The target is the ribonuclease P protein component from Bacillota.

Target sequence: MKQYESLKKSGDFSLVYHQGQSKANRQLVMYIRENGLGKNRLGISVSKKIGNSVVRHRLTRVIREVYRLNKEELIQGLDIVVIARGGAKGKGYEDLKGSFFHLAGLHKIVKK

Starting binder sequence: NYFEDRLKKYREFEAAGGKSLEELKAMLRDMFQTLAAIYGALARAEGRDEARVKELDKYRKQALDAILDLAEQIDEIEAQ

Predicted complex (target, then binder):
Amino acid sequence: MKQYESLKKSGDFSLVYHQGQSKANRQLVMYIRENGLGKNRLGISVSKKIGNSVVRHRLTRVIREVYRLNKEELIQGLDIVVIARGGAKGKGYEDLKGSFFHLAGLHKIVKK
Amino acid sequence: NYFEDRLKKYREFEAAGGKSLEELKAMLRDMFQTLAAIYGALARAEGRDEARVKELDKYRKQALDAILDLAEQIDEIEAQ
């Protein structure tokens, strides 16, 4: 099973939101920032407005799995923060993968 | 209180009528900057001042909710 690095420190989230670039679609907001580490890290945020804890935990898990299974398709050296929007509620793996990679494409961070 | 003042500014903006797309986008940028500042304050308070962490986490949640509301309003205008 592939491993992935998560973004956990509040200071790192601060830098991403302060200095990063964003793109959005109906399901997700994606922030990216160059980190200088030669590896990617993922943070996921799901507001209580999206749903109860069961809904939020499921969305977090699906987005995490999309990233974990497909992370080799991305260029390296990025901190990536994904915020789930209302349009993500009820969406499955394939829909959220499409949404994630739509934004990755707009950011031009998908490998050739 | 800095964070309370920023969130109050959002609430006053939300209550106002006649918001343009440009005003919504500016407020969204402001809320993301506010969120960044909240996380910076969390980085300084975590492991030191748990009452402050709890307070900052409240502000973080409010900023995130504002961001989602603004994004939906922007999408509605851009869909016209």
């Amino acid at each position: 099973m592939k491993q992935y690095e998560s973004l956990k420190k509040s200071g790192d989230f601060s830098l991403v939101y302060h200095q990063g670039q964003s793109k959005a679609n109906r399901q997700l907001v994606m922030y990216i920032r160059e980190n200088g580490l030669g590896k990617n890290r993922l943070g996921i945020s799901v507001s209580k407005k999206i749903g109860n804890s069961v809904v939020r935990h499921r969305l977090t898990r699906v987005i995490r799995e999309v990233y974990r299974l497909n992370k080799e398709e991305l260029i390296q050296g990025l901190d990536i923060v994904v915020i789930a929007r209302g349009g993500a509620k009820g969406k499955g793996y394939e829909d959220l993968k499409g949404s994630f990679f739509h934004l990755a494409g707009l950011h031009k961070i998908v490998k050739k | 209180n800095y964070f309370e003042d920023r969130l109050k500014k959002y609430r006053e903006f939300e209550a106002a009528g006649g918001k343009s797309l440009e005003e919504l986008k500016a407020m969204l940028r402001d809320m993301f900057q506010t969120l960044a500042a909240i996380y910076g304050a969390l980085a300084r308070a975590e492991g030191r001042d748990e009452a402050r962490v709890k307070e900052l986490d409240k502000y973080r949640k409010q900023a995130l909710d504002a961001i989602l509301d603004l994004a939906e309003q922007i999408d509605e205008i851009e869909a016209q």

All structures and binding effects described here are computed predictions, not measurements.

## Round 1

Two binder mutations, Y to F at position 39 and D to S at position 69, are predicted to weaken binding greatly. In the starting design, Y39 on helix 2 lies against target S10, F13, S14 and Y17, and D69 on helix 3 forms a salt bridge with target K49. The mutations remove a hydroxyl and a negative charge. The variant cannot be placed reliably, so neither loss can be singled out.

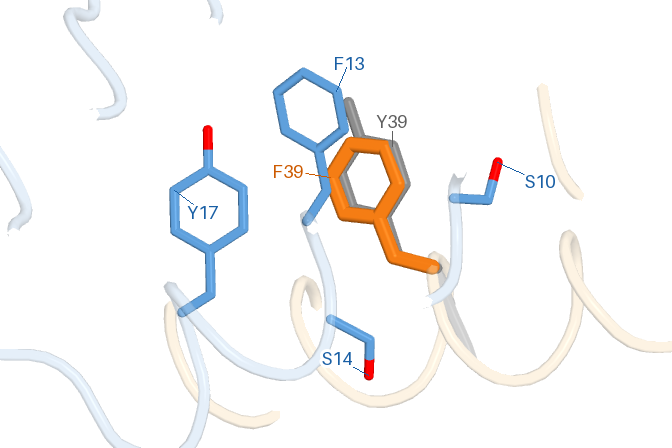
Y to F at position 39, overlaid on the earlier pose near target S10, F13, S14 and Y17, with the old side chain gray, the new one orange and target residues blue. Here and below, any dashes link polar atoms that lie close in one sampled model; a bond that most other predictions lack is treated as absent in the text.

## Round 2

With A to F at position 36 and D to L at position 69, the binder is far less likely to bind, by the model. Its placement becomes uncertain. A36 sits close against target S14, Y17 and H18, with a backbone hydrogen bond to S14, so a phenyl ring may not fit. Leucine at 69 also cannot pair with target K49.

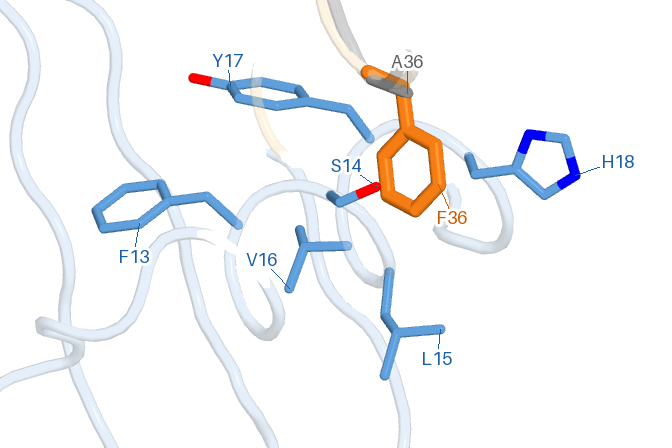
A to F at position 36, overlaid on the earlier pose near target S14, Y17 and H18.

## Round 3

Combining L to I at position 64 with E to G at position 72 is expected to reduce affinity sharply. L64 rests against target S47 and I83, and E72 forms a salt bridge with target R85. No dependable pose emerges. Isoleucine changes the shape of the packing group, while glycine removes the charge and may loosen helix 3.

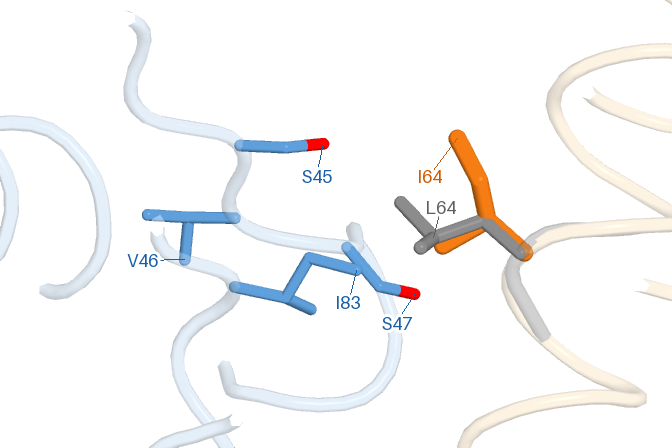
L to I at position 64, overlaid on the earlier pose near target S47 and I83.

## Round 4

A variant with F to L at position 32, L to M at position 64 and D to Q at position 69 comes out far behind in the prediction. The model finds no convincing arrangement for it. F32, on helix 2, touches target Y17, Y31 and I83, sharing the last with binder L64. Both hydrophobic contacts around I83 thus change just as the charge facing target K49 disappears.

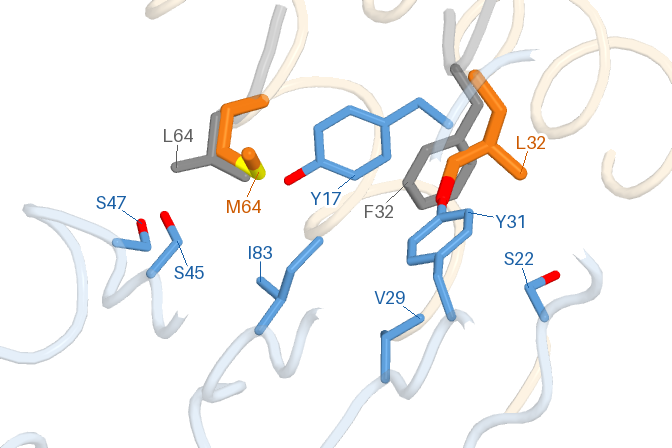
L to M at position 64 and F to L at position 32, with target Y17, Y31, S47 and I83.

## Round 5

Changing A to G at position 36 and Y to S at position 39 is expected to hurt considerably. The pose is again unresolved. Both original residues cover the target helix around S14 and Y17. Shrinking them together probably leaves too little surface against it, and glycine favors a helix less than alanine does.

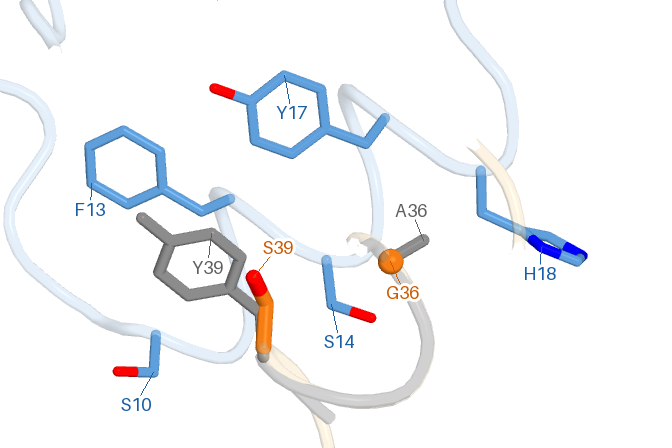
Y to S at position 39 and A to G at position 36, overlaid on the earlier pose near target F13, S14, Y17 and H18.

## Round 6

Y to E at position 39, together with L to K at position 68, is predicted to weaken binding severely. No reliable complex is obtained. Glutamate puts a charge where a ring met target F13 and Y17. Lysine replaces a helix 3 leucine that touches target S47, I50 and R85, and may be repelled by that arginine.

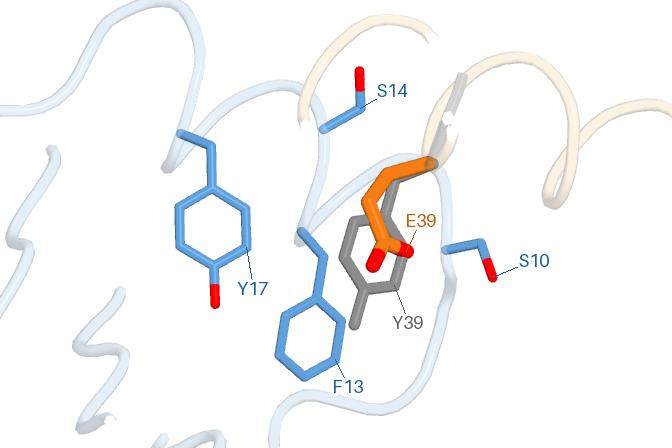
Y to E at position 39, overlaid on the earlier pose near target S10, F13, S14 and Y17.

## Round 7

L to Y at position 24, G to A at position 40 and A to H at position 71 are together expected to enhance affinity. Position 24 has no lasting target contact with either residue. G40's backbone hydrogen bond to target S14 gives way to a glancing contact, and binder L68 leaves target S47. On helix 3, H71 trades a backbone hydrogen bond to target R85 for packing against V29 and R85.

The added packing and alanine's preference for helices are both plausible contributors. This variant becomes the working design.

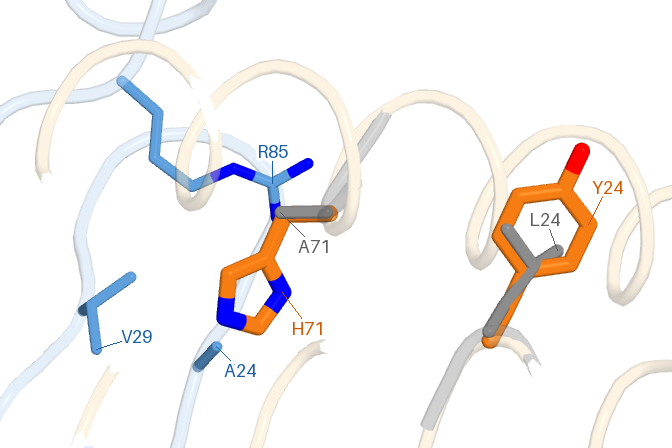
A to H at position 71 and L to Y at position 24, with target A24, V29 and R85.

## Round 8

E to H at position 46 and L to K at position 64 put the variant far behind the working design in the prediction. Its position on the target is undetermined. E46, in a binder loop, normally hydrogen-bonds to target S10, a bond histidine may not reproduce. Lysine at 64 would bring a charge up against hydrophobic target I83.

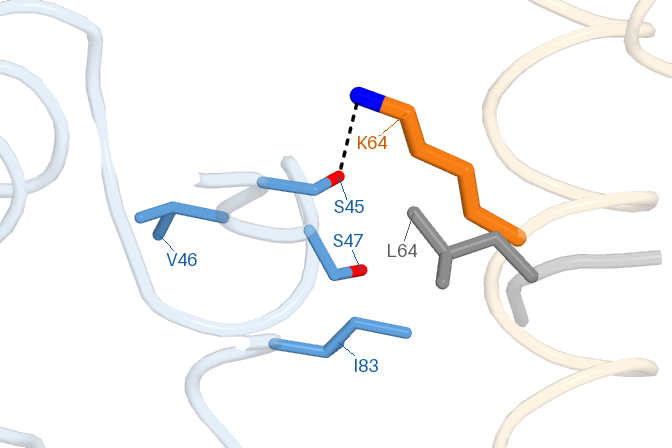
L to K at position 64, with target S45, S47 and I83.

## Round 9

After Y to F at position 39, H to G at position 71 and D to P at position 75, the binder is much less likely to bind, by the model. No trustworthy pose remains. Besides losing the tyrosine hydroxyl, it gives up the ring against target V29 and R85 and the aspartate that now pairs with target R26 and R85. Glycine and proline may also unravel this end of helix 3.

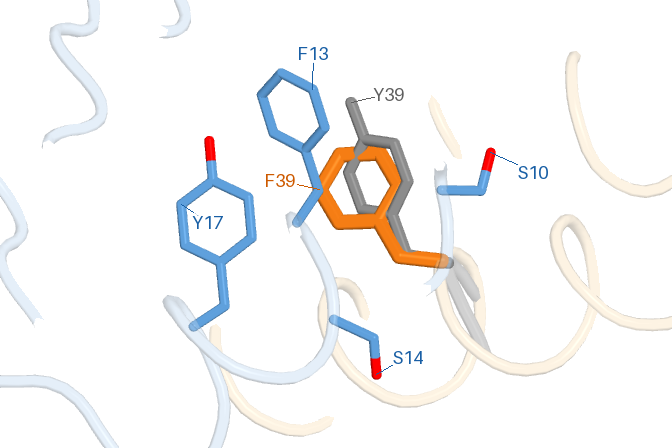
Y to F at position 39, overlaid on the earlier pose near target S10, F13, S14 and Y17.

## Round 10

R to K at position 6, A to G at position 40 and H to A at position 71 are expected to reduce affinity. Position 6, on helix 1, stays out of regular contact, and G40 only grazes target S14. A71 recovers its backbone hydrogen bond to target R85 but loses the histidine's packing against V29 and R85. Since binder Y24 is retained, the result suggests that position 40, 71 or both contributed in round 7.

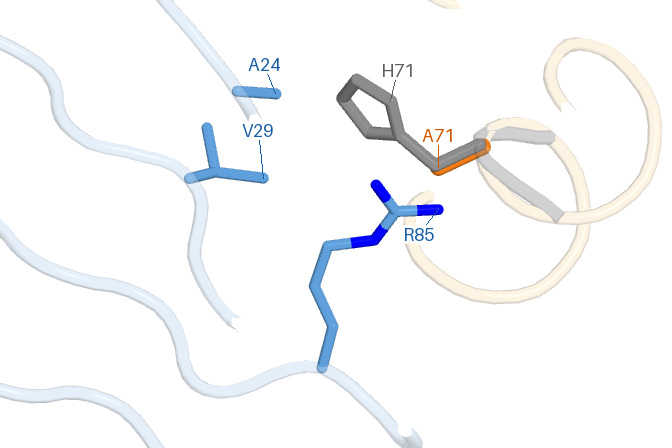
H to A at position 71, with target A24, V29 and R85.

## Round 11

The combination of Y to K at position 39, L to I at position 64 and H to L at position 71 is expected to hurt badly. The model cannot settle on a complex. Three packing sites change at once, facing target F13 and Y17, I83, and V29 and R85, respectively. Lysine seems a poor substitute for a broad ring, but its share of the loss is unknown.

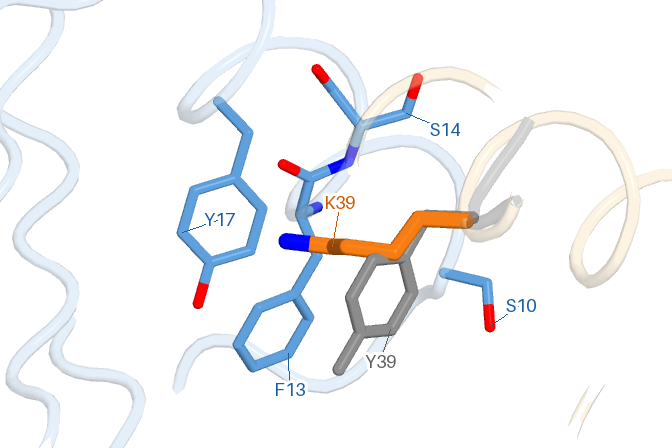
Y to K at position 39, overlaid on the earlier pose near target S10, F13, S14 and Y17.

## Round 12

Introducing A to Q at position 43 and L to Y at position 64 is predicted to weaken binding substantially. Both side chains grow, and the docking becomes unreliable. A43, on helix 2, touches target S10, while L64 lies by target S47 and I83. Crowding is a possible cause, particularly from a rigid tyrosine in a space that held leucine.

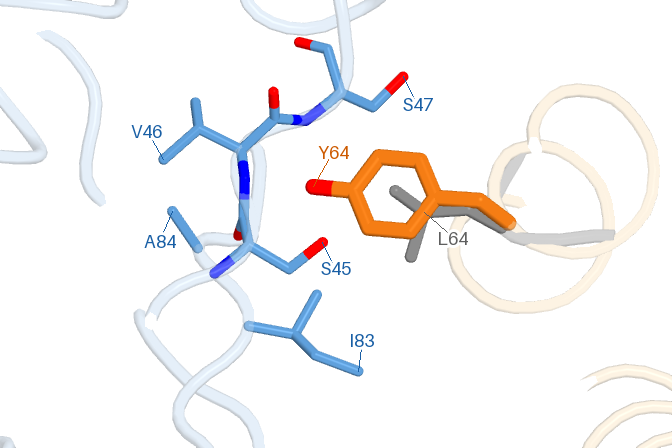
L to Y at position 64, overlaid on the earlier pose near target S45, S47 and I83.

## Round 13

With L to K at position 42, L to E at position 68 and D to E at position 75, the design comes out well behind in the prediction. It adopts a different pose. Position 42 loses its faint contact with target S10. E68 touches and hydrogen-bonds to target S47, whereas leucine lay against K49, I50 and R85. E75 keeps the salt bridge to target R85 but not to R26. The new polar contact apparently cannot compensate for the losses.

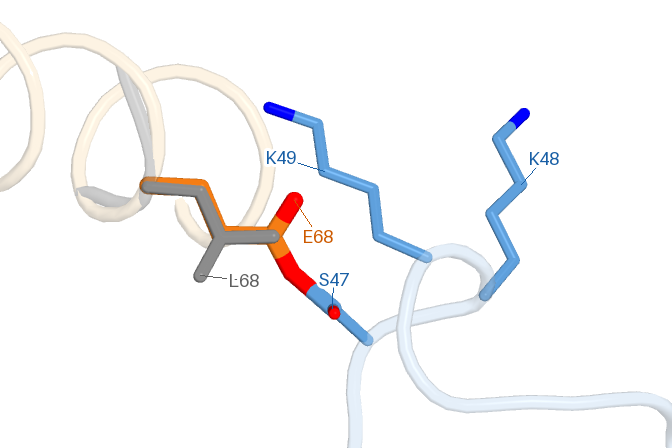
L to E at position 68, with the old binder overlaid on the new pose near target S47, K48 and K49.

## Round 14

A to H at position 43 and D to A at position 69 make the binder less likely to bind, by the model. H43 keeps the contact with target S10 and also reaches G11, but A69 no longer engages the target. The missing salt bridge to target K49 is a plausible cause: every replacement of D69 has accompanied a predicted loss, although none was tried alone.

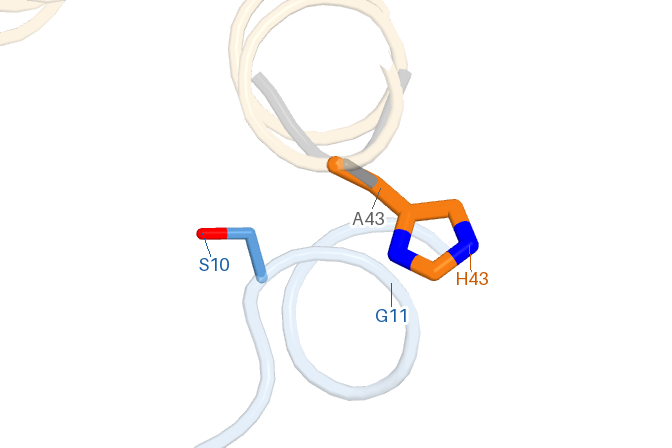
A to H at position 43, with target S10 and G11.

## Round 15

A large drop in affinity is expected from L to M at position 35 and Y to S at position 39. On helix 2, M35 touches target Y17 as leucine did. S39 still meets target F13 and S14 but falls short of S10 and Y17. This points to the lost reach of the tyrosine, though an effect of methionine is not excluded.

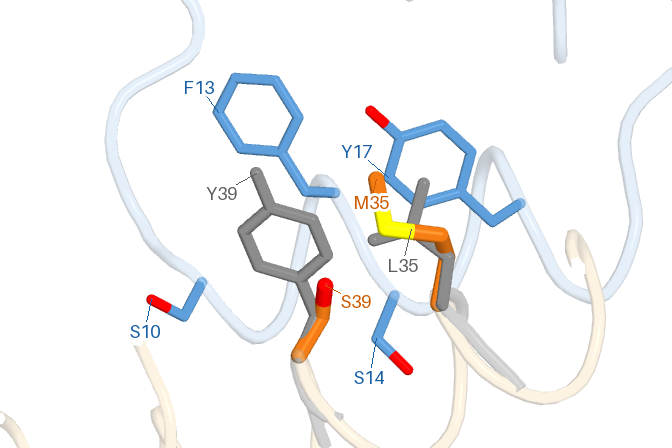
Y to S at position 39 and L to M at position 35, with target S10, F13, S14 and Y17.

## Round 16

F to T at position 32 and K to E at position 61 are predicted to strengthen binding. T32 gives up target I83 but stays against Y17 and Y31, adding a hydrogen bond to Y31. On helix 3, K61 held a positive charge near target K48; E61 instead lies against that residue and hydrogen-bonds to its backbone. Binder Q33 also gains packing against target H18 and hydrogen bonds to the Y17 and H18 backbones.

Relieved repulsion and a closer polar fit may both contribute. Both mutations enter the working design.

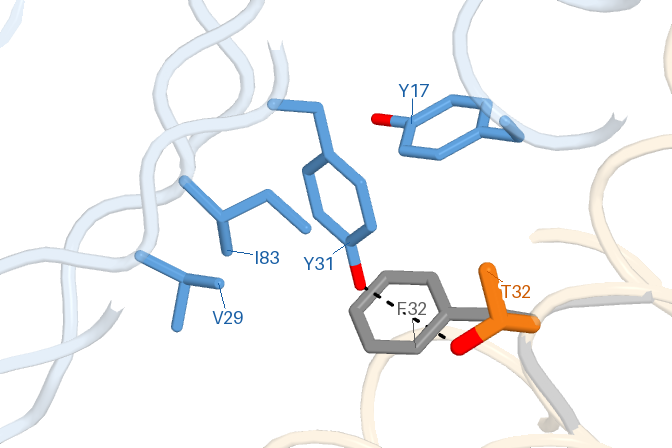
F to T at position 32, with target Y17, Y31 and I83.

## Round 17

L to H at position 35, A to F at position 43 and E to D at position 61 are expected to hurt greatly. The binder shifts. H35 leaves target Y17 to touch Y31 and I83 and hydrogen-bond to Y31 and S45. F43 moves from target S10 to Y4, and D61 forms a salt bridge with target K48.

Binder A36 and Y39 gain contacts with target Y31 and the I44 backbone, respectively. However, binder T32 loses target Y17, and binder Q33 loses its bonds to the Y17 and H18 backbones. Displacement from this target helix appears to outweigh the additions.

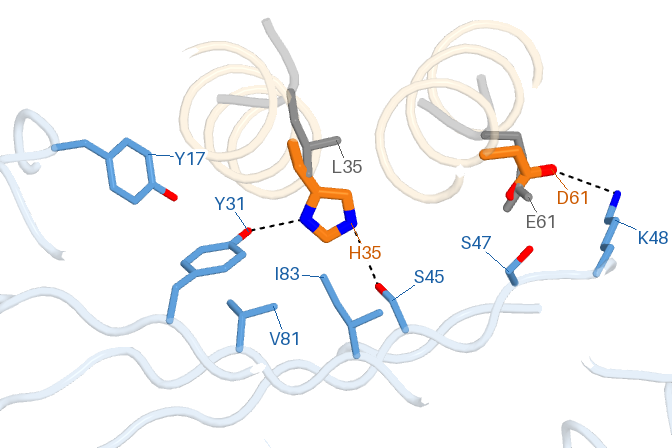
L to H at position 35 and E to D at position 61, with target Y17, Y31, S45, K48 and I83.

## Round 18

A to P at position 43 and L to V at position 64 leave predicted binding about level with the working design. P43 still touches target S10, while V64 only brushes target S45, S47 and I83. Binder L68 now reaches I83, L42 settles against target S10, and E61 forms a salt bridge with target K48. These adjustments may offset the smaller side chain at 64. Neither mutation is kept.

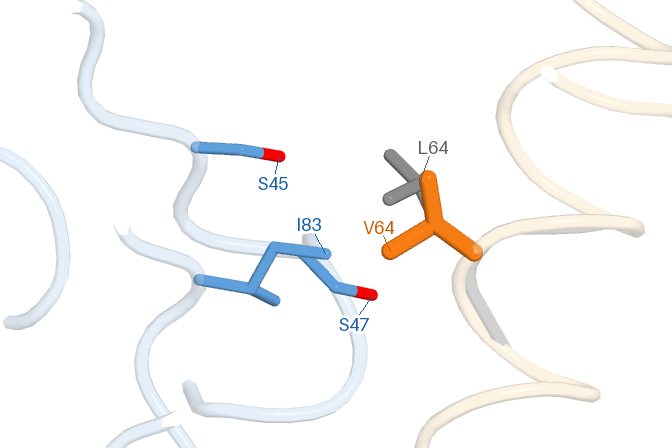
L to V at position 64, with target S45, S47 and I83.

## Round 19

Essentially no change in affinity is expected from A to Q at position 40 and E to D at position 61. Q40, like alanine, only skims target S14. D61 exchanges glutamate's packing and backbone hydrogen bond at target K48 for a salt bridge. Either acid seems to suit this site, which suggests that the loss in round 17 arose at position 35 or 43. The working design is unchanged.

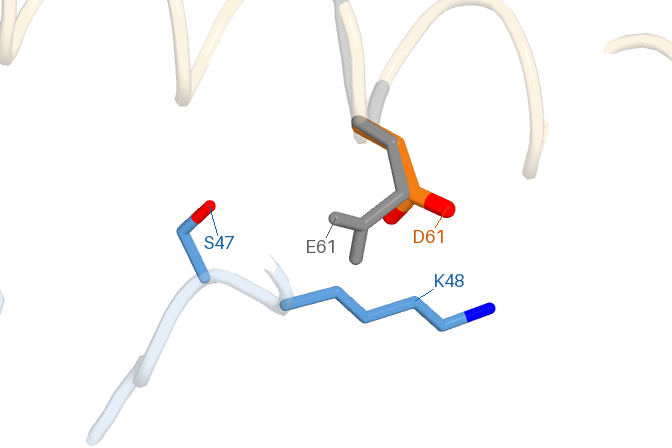
E to D at position 61, with target S47 and K48.

## Final design

The best design is the round 16 variant, which carries Y24, T32, A40, E61 and H71. It has a confidently modelled interface and is predicted to bind far more strongly than the starting design.

Final binder sequence: NYFEDRLKKYREFEAAGGKSLEEYKAMLRDMTQTLAAIYAALARAEGRDEARVKELDKYREQALDAILDLHEQIDEIEAQ

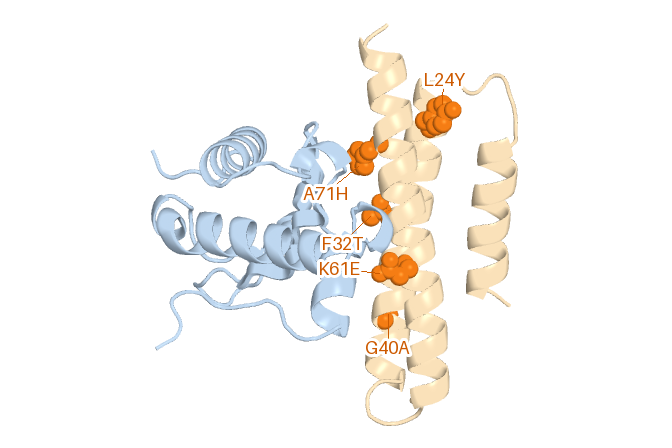
The final complex, with the target pale blue, the binder pale orange and side chains that differ from the start as orange spheres.

## What the target wants

Because mutations always came in groups, preferences at individual positions are inferences. On binder helix 2, the predictions favor close coverage of the target surface from S10 to H18. Tyrosine at 39 spans target S10, F13, S14 and Y17, and every variant replacing it, even with phenylalanine, falls far behind in the prediction. Leucine at 35 and alanine at 36 complete the packing, with a compact residue at 43. T32, Q33 and loop residue E46 supply hydrogen bonds to target Y31, Y17 and H18, and S10, respectively. Position 40 appears more tolerant.

On helix 3, the predictions favor acids facing the target's basic residues: E or D at 61 for K48, D69 for K49, E72 for R85, and D75 for R85 and R26. Binder D65 adds a hydrogen bond to target S47. Among these, packing comes from leucine or valine at 64 near target I83, leucine at 68 against R85, and histidine at 71 against V29 and R85.

The predictions argue against lysine opposite target K48, charges at binder positions 39, 64 and 68, bulky rings at 36, 43 and 64, and glycine or proline in place of the contact residues of helix 3. Additional contacts appear to be of little value if they pull the binder away from target Y17 and H18.